The target is a bacteriophage protein, listed as of bacterial origin, and the chain used here may be only one domain of it.

Target sequence: MTERGWHKHKNADGTTTYTQYEGDTIANMQKHATPQQKEKMNKELRHNPMPFKQGVNSFKMSKDGKHFTIKLSKTTAKAIATTGTAAAGGLFALLGPFWGYGASIATSLANVYGSGSIKNGVVGHGVVKTSPKGDATPYITSWGNQ

The starting binder was a helical miniprotein of 74 residues: ESLAERLMDRFIASGGASLPLRVQYSGWRFARRELGPDMPLFKEYRAVFLRHLEAALRKHPEFDVDEMRRAFLQ

The predicted pose of the binder on its target:
């Protein structure tokens, strides 16, 4: 099943995984990007040309929704970090149906890239914190290399 | 506080809204503020959110699906 270009798969353990080829992810980001942001993204695409193989981005959600994992290809992660999409409309397009997670992911990822630590694809782990009033806010708890 | 927000707060309080749906609702509030109601990207997200919300509401006949849809489309 596809939600805005993300292919959905429900796993036997009750978790749900969504995947998208990096080219589709970056195309979604570009729909709302400024010309400067588009040029930065295009630079990252040229440095990772993939006529036969593309990186794959994935988002995995626990059954109860309290935990999530985001895996981003090197090209996707660098495109997010270098374009500064956290505040721009491109951020909301990046994650498709998961844009509610986007500010946390983009902000946290920009810190990792600023440290010079992105050498490969990245994996982020996160939790959803709630308030007594029912607010639900995702937070990234760690980043690692794939 | 809008009618949509009051109705959604009641649905959340009933226990009917899953945690992922509540994250999407919080994202809807953020997107409405940051993008505005007329932005095509906001309207696309609102439609997806409403689809998920309406699916959840079908399990809770005590809530009026049409009223909630109308409130969010305002």
């Amino acid at each position: 099943m596809t939600e805005r270009g993300w292919h959905k798969h429900k796993n036997a353990d009750g978790t749900t995984t969504y995947t998208q080829y990096e080219g589709d992810t970056i195309a979604n980001m570009q729909k709302h990007a400024t010309p400067q942001q588009k040029e930065k993204m295009n630079k990252e695409l040229r440095h990772n040309p993939m006529p036969f193989k593309q990186g794959v981005n994935s988002f995995k959600m626990s059954k109860d929704g309290k935990h999530f994992t985001i895996k981003l290809s090197k090209t996707t992660a660098k495109a997010i970090a270098t374009t500064g999409t956290a505040a721009a409309g491109g951020l909301f397009a990046l994650l498709g149906p998961f844009w509610g997670y986007g500010a946390s992911i983009a902000t946290s990822l920009a810190n990792v890239y600023g440290s010079g630590s992105i050498k490969n694809g990245v994996v982020g782990h996160g939790v959803v914190k709630t308030s007594p009033k029912g607010d639900a806010t995702p937070y990234i708890t760690s980043w690692g290399n794939q | 506080e809008s009618l949509a927000e009051r109705l959604m707060d009641r649905f959340i309080a009933s226990g009917g809204a899953s945690l992922p749906l509540r994250v999407q609702y919080s994202g809807w509030r953020f997107a409405r503020r940051e993008l505005g109601p007329d932005m095509p990207l906001f309207k696309e997200y609102r439609a997806v959110f409403l689809r998920h919300l309406e699916a959840a509401l079908r399990k809770h006949p005590e809530f009026d699906v049409d009223e909630m849809r109308r409130a969010f489309l305002q």

The site combined helical surface around the target's Phe92, Trp99 and Tyr101, strand residues from Val128 to Pro138, and a loop carrying Gly65. The binder met it with its second and third helices. All structures and binding effects here were predicted, and no binder was made or tested.

Each candidate was compared with the parent sequence, meaning the best design up to that point. Mutations are always in the binder.

## Candidate 1

The first candidate had methionine in place of Leu19 and leucine in place of Val23. Leu19 had packed against the target's Gly65, Lys66 and Val128, and Val23 against its Gly100, Tyr101, Val128, Ala136 and Pro138. Predicted affinity was lower, and the pair was dropped. No reliable binding pose emerged. Both replacements are hydrophobic but longer, so either may have fitted poorly.

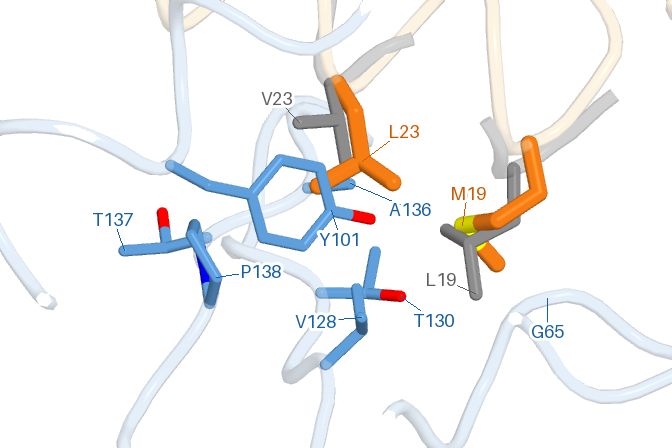
Methionine in place of Leu19 and leucine in place of Val23 near target Gly65, Tyr101 and Val128, with old side chains gray, new ones orange and target residues blue. Dashes in these pictures mark polar contacts in a single prediction; the description keeps to bonds found in a majority of the models.

## Candidate 2

Arginine went in place of Tyr45, a third-helix residue that lay against the target's Trp99. The mutation was predicted to be damaging. The complex could not be modelled confidently, but a flexible, charged side chain was plausibly a poor substitute for an aromatic ring beside tryptophan.

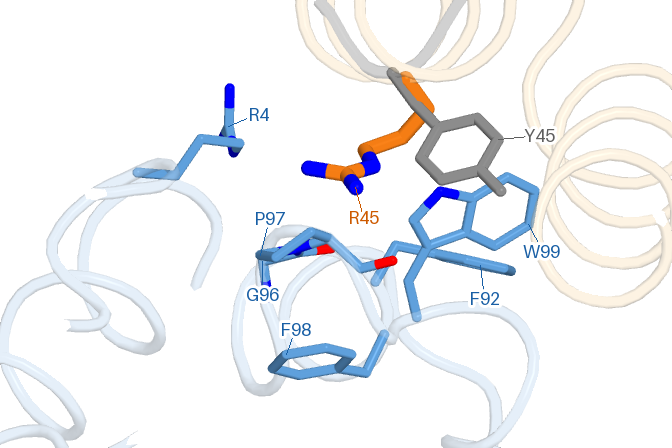
Arginine in place of Tyr45, overlaid on the parent's pose near target Phe92 and Trp99.

## Candidate 3

This candidate combined proline in place of Val23, which nestled by the target's Tyr101 and Val128, with valine in place of Leu35, which had no consistent target contact. Predicted affinity was much lower. The binder's position became uncertain. Proline lacks the backbone NH needed within a helix and may have distorted the second helix, although Val35 could also have contributed.

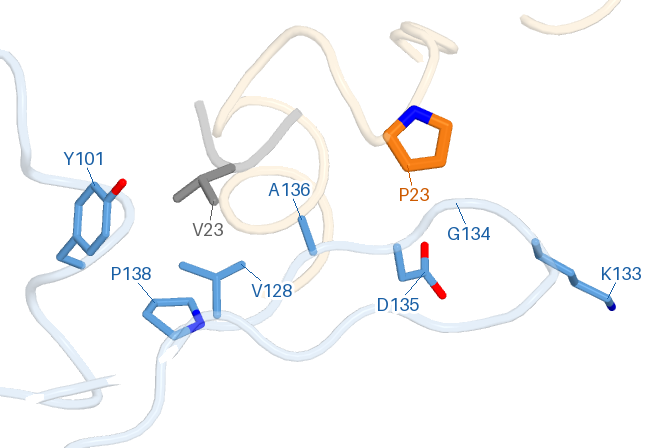
Proline in place of Val23, superimposed on the parent's pose near target Tyr101, Val128 and Pro138.

## Candidate 4

Isoleucine was put in place of Gly27, where the second helix just grazed the target's Trp99 and Gly100. This was predicted to be severely damaging. No dependable pose was found. Having no side chain, glycine probably allowed a close approach that branched isoleucine obstructed.

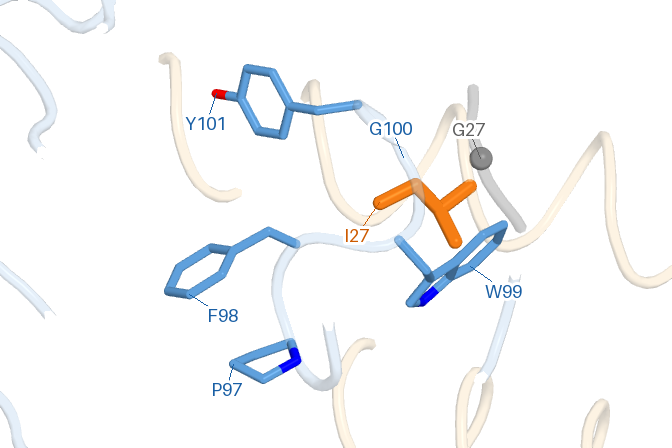
Isoleucine in place of Gly27, overlaid on the parent's pose beside target Trp99 and Gly100.

## Candidate 5

Here lysine stood in place of Ser26 and asparagine in place of Glu44. Ser26 had brushed the target's Asp135 and Ala136, while Glu44 formed a salt bridge with its Arg4. Together they lowered predicted affinity. The binding mode was unresolved. Neutral asparagine cannot make a salt bridge, and lysine may have been too long, but the two effects could not be separated.

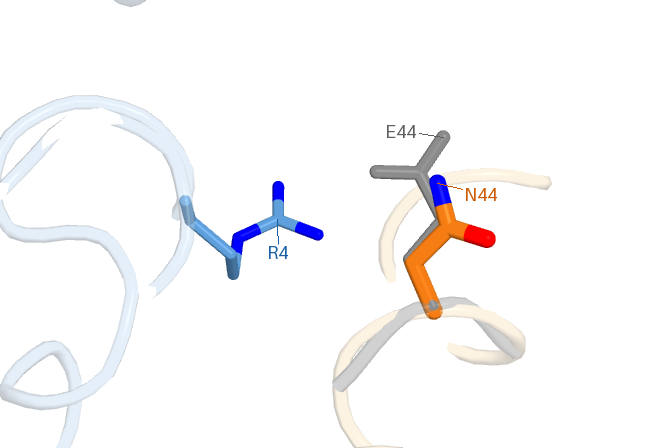
Asparagine in place of Glu44, superimposed on the parent's pose near target Arg4.

## Candidate 6

The only mutation was aspartate in place of Ser26, at the light contact with target Asp135 and Ala136. Predicted affinity fell. Without a trustworthy pose the cause was uncertain, though repulsion from the target's Asp135 seemed likely. Lysine had also appeared in a poorer candidate, so this position might disfavor either charge.

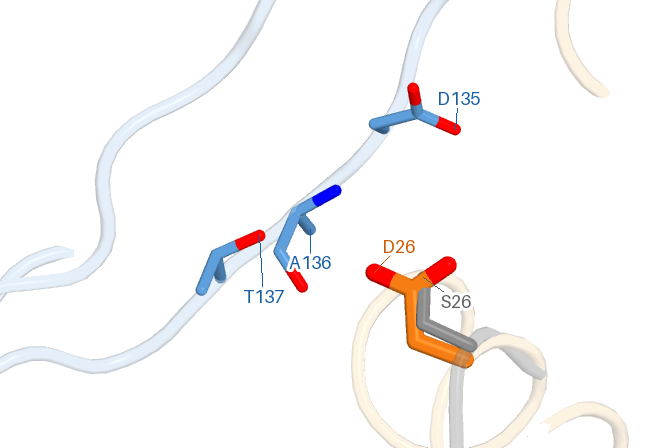
Aspartate in place of Ser26, overlaid on the parent's pose near target Asp135, Ala136 and Thr137.

## Candidate 7

Asparagine was tried in place of Gly27, next to the target's Trp99 and Gly100. The result was a far lower predicted affinity, with no settled placement of the binder. A polar side chain had now fared as badly as a hydrophobic one, suggesting a shortage of room.

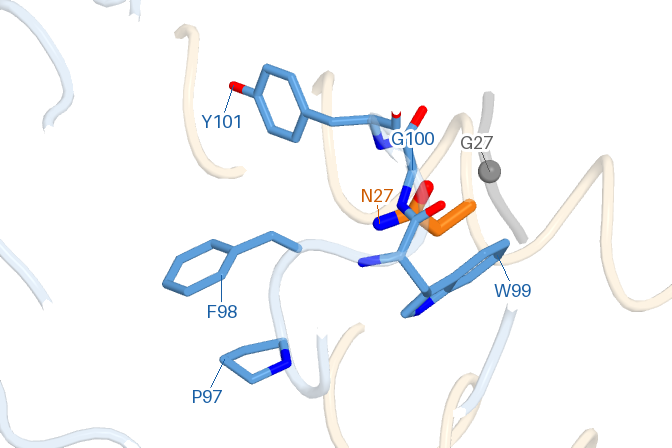
Asparagine in place of Gly27, superimposed on the parent's pose beside target Trp99 and Gly100.

## Candidate 8

This candidate carried valine in place of Arg22 and leucine in place of Ala31. Arg22 had rested on the target's Gly134 and hydrogen-bonded to its backbone, whereas Ala31 only skimmed target Phe92. The combination was predicted to be highly damaging. Its contacts could not be assigned reliably. Valine has no side-chain hydrogen-bond donor, and leucine may have added crowding.

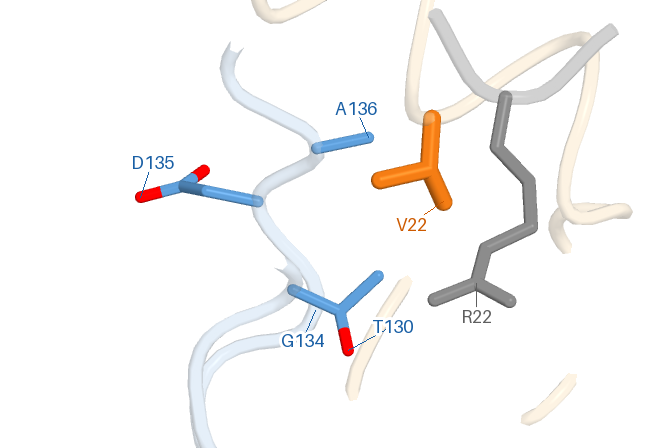
Valine in place of Arg22 near target Gly134 and Asp135.

## Candidate 9

Glutamate in place of Arg22 was paired with arginine in place of Gln24. The former position held the hydrogen bond to target Gly134, and the latter lightly touched target Pro97 and Trp99. Predicted affinity dropped sharply, leaving no convincing pose. Glutamate would replace a donor with a negative charge near the target's Asp135, though the share due to Arg24 was unknown.

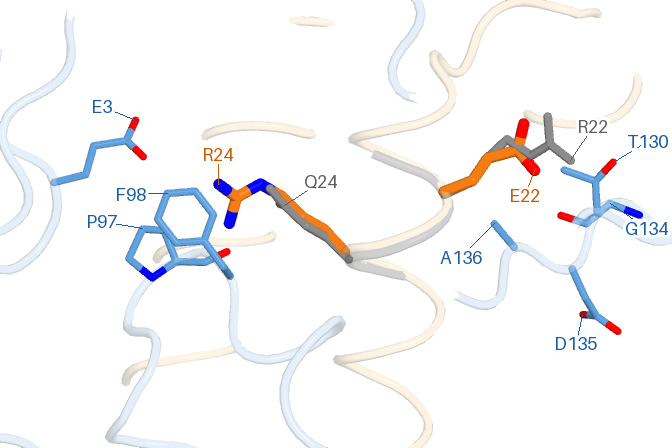
Glutamate in place of Arg22 and arginine in place of Gln24, overlaid on the parent's pose near target Pro97, Gly134 and Asp135.

## Candidate 10

Proline in place of Val23, at the contact with target Tyr101 and Val128, came this time with tyrosine in place of Arg51, a third-helix residue without a steady target partner. Predicted affinity was lower than the parent's. The pose was doubtful. Helix distortion was again plausible, but nothing in the contacts explained why the loss was milder than in candidate 3.

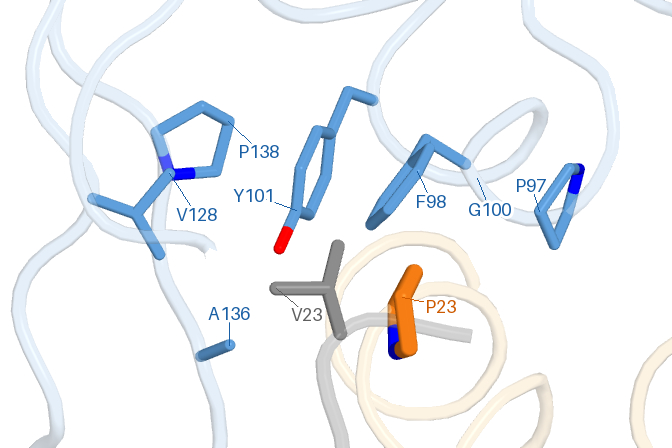
Proline in place of Val23 near target Tyr101, Val128 and Pro138.

## Candidate 11

Histidine alone was placed at the hydrogen bond to target Gly134, in place of Arg22. It was predicted to be very damaging. No firm pose was obtained. Histidine can donate a hydrogen bond but is shorter and mostly neutral, so arginine's reach or charge appeared to matter. That would also fit the valine and glutamate candidates.

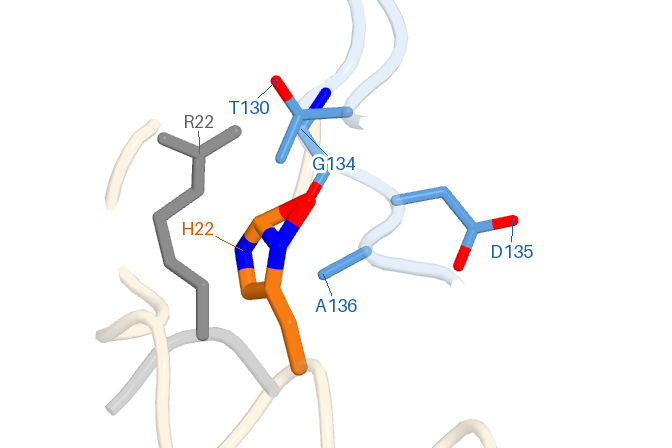
Histidine in place of Arg22 near target Gly134, Asp135 and Ala136.

## Candidate 12

Histidine in place of Arg22, by target Gly134, was joined by leucine in place of Ala31, at the edge of target Phe92. Predicted affinity was again far below the parent's, and the docking was unreliable. Histidine alone had caused a large loss, so this showed only that Leu31 did not rescue it.

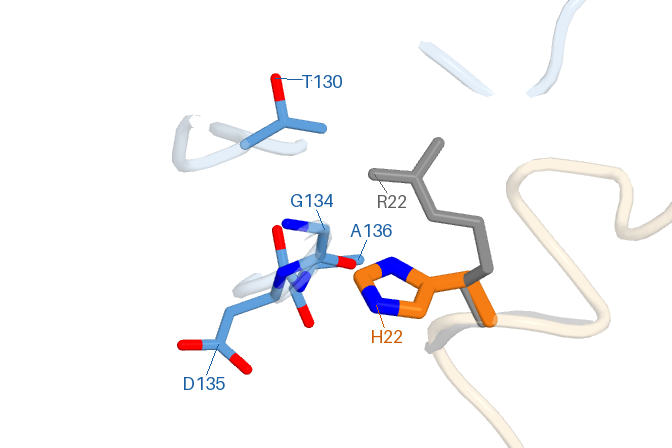
Histidine in place of Arg22, superimposed on the parent's pose near target Gly134 and Asp135.

## Candidate 13

This candidate had tyrosine in place of Leu19 and leucine in place of Ala31. Leu19 had sat against target Gly65, Lys66 and Val128, and Ala31 had grazed target Phe92. The pair was predicted to be strongly damaging. No clear arrangement of the complex emerged. Both mutations added bulk, and either could have pushed the helix off the surface.

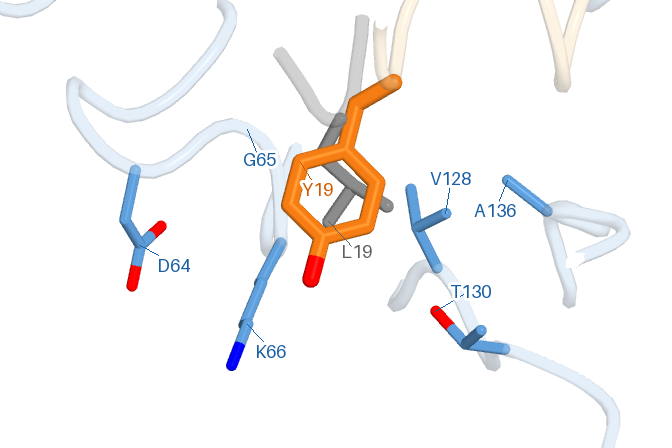
Tyrosine in place of Leu19 near target Gly65, Lys66 and Val128.

## Candidate 14

Phenylalanine was introduced in place of Arg51, which made no lasting contact with the target. Predicted affinity was lower, and the parent sequence was still the starting design. The pose was uncertain, and contacts did not explain the loss. Exchanging a charged residue for a hydrophobic ring may have affected the binder itself.

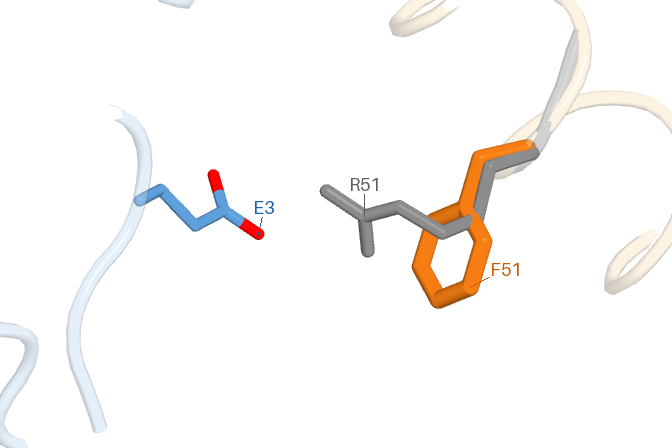
Phenylalanine in place of Arg51, overlaid on the parent's pose with target Glu3.

## Candidate 15

Glutamine went in place of Pro20, a second-helix residue that packed against the target's Met61 and Gly65. Predicted affinity was much higher, and this candidate became the parent sequence.

Gln20 kept the Met61 contact but not the one with Gly65. The binder's first helix also engaged: Ile12 settled on target Gly134, and Asp9 formed a salt bridge with target Lys133, despite coming near the like-charged Asp135. The binder's Arg22 no longer packed on Gly134. Removing the rigid proline may have let the helices seat differently, so the benefit probably extended beyond the mutated residue.

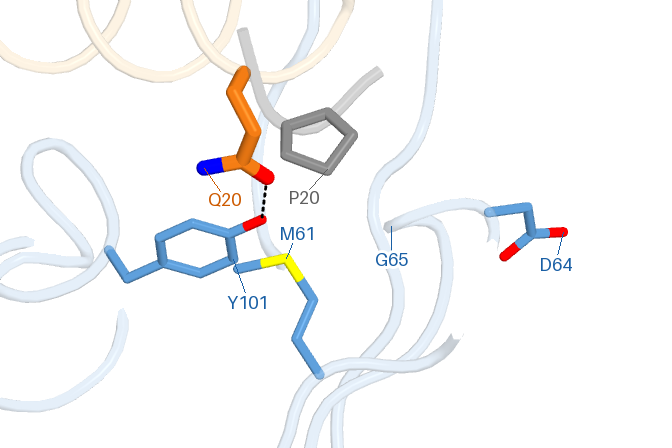
Glutamine in place of Pro20 near target Met61, Gly65 and Tyr101.

## Candidate 16

With Gln20 retained, asparagine was put in place of Leu19, which lay against target Gly65 and Val128. This mutation was predicted to be severely damaging and was discarded. The binder lacked a credible pose. A shorter, polar side chain probably covered Val128 poorly. Together with the methionine and tyrosine candidates, this suggested that both leucine's hydrophobicity and its shape suited the spot.

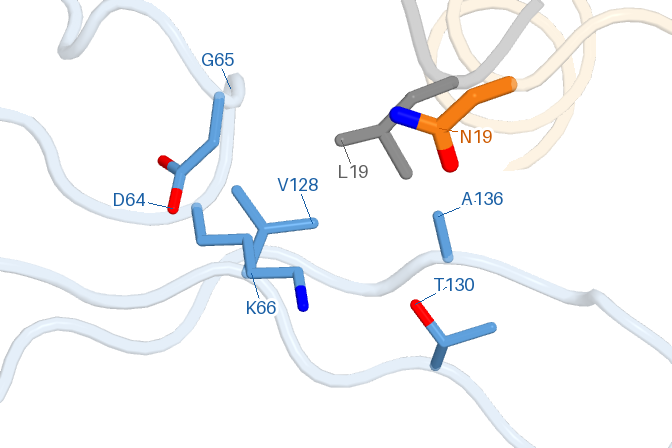
Asparagine in place of Leu19 near target Gly65, Lys66 and Val128.

## Candidate 17

This candidate had threonine in place of Ser26 and tyrosine in place of Trp28. In the Gln20 parent, Ser26 hydrogen-bonded to the backbone of target Ala136, and Trp28 only brushed target Trp99. The pair was predicted to be advantageous, and both mutations were kept.

Thr26 preserved the hydrogen bond and added packing against target Thr137, while Tyr28 remained marginal at Trp99. Threonine keeps serine's neutral hydroxyl, unlike lysine or aspartate, and adds a methyl group. That made it the likelier contributor, although neither mutation was tried alone.

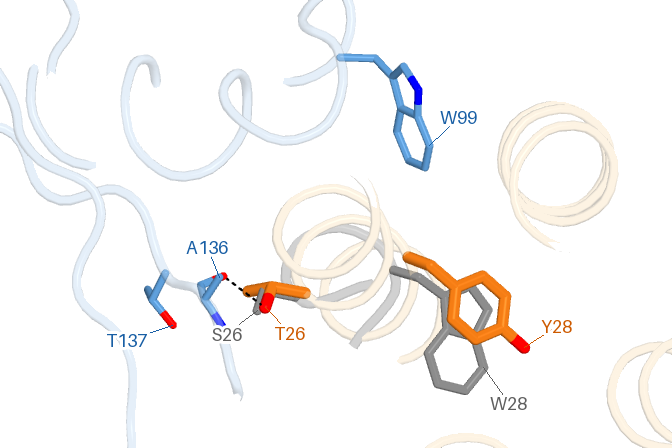
Threonine in place of Ser26 and tyrosine in place of Trp28 near target Trp99, Ala136 and Thr137.

## The resulting design

Candidate 17 was the best overall, carrying Gln20, Thr26 and Tyr28. Its predicted affinity was far higher than that of the starting design, and its interface was modelled with confidence.

Final sequence: ESLAERLMDRFIASGGASLQLRVQYTGYRFARRELGPDMPLFKEYRAVFLRHLEAALRKHPEFDVDEMRRAFLQ

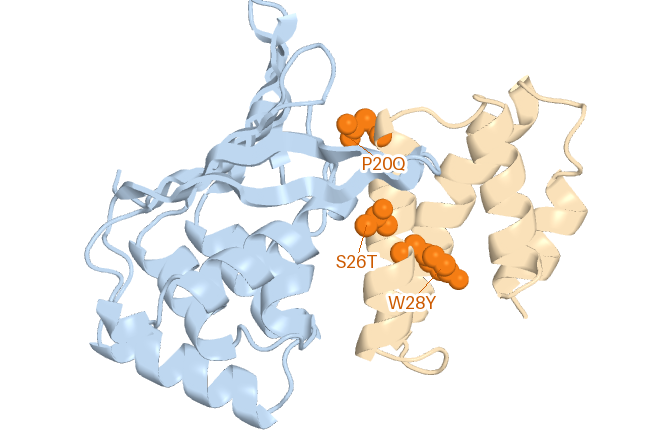
The final complex, with the target pale blue, the binder pale orange and the side chains that differ from the start as orange spheres.

## What the predictions favored

The predictions favored a closely fitted second helix. Leu19 and Val23 supplied aliphatic packing around the target's Val128, and Gly27 apparently needed to stay free of a side chain. Glutamine was preferred to proline at binder position 20, and in the final model it packed against target Met61 and Tyr101 and hydrogen-bonded to the latter.

Along the target's strand, the preferred partners were Arg22 for the Gly134 backbone and a small hydroxyl side chain at position 26 for the Ala136 backbone. The binder's Arg29 and Asp9 paired with target Asp135 and Lys133, respectively, and its Ile12 covered Gly134, though none was varied. The third helix presented Tyr45, Val48 and Phe49 to the target's Trp99, which suggested keeping that face aromatic or hydrophobic.

Changes to avoid, on these predictions, were replacing Arg22, adding bulk at position 27, and putting asparagine at 19, aspartate at 26, arginine at 45 or phenylalanine at 51. Proline at 23 and larger residues at 19, 23 or 31 also looked unfavorable, but were seen only alongside other mutations.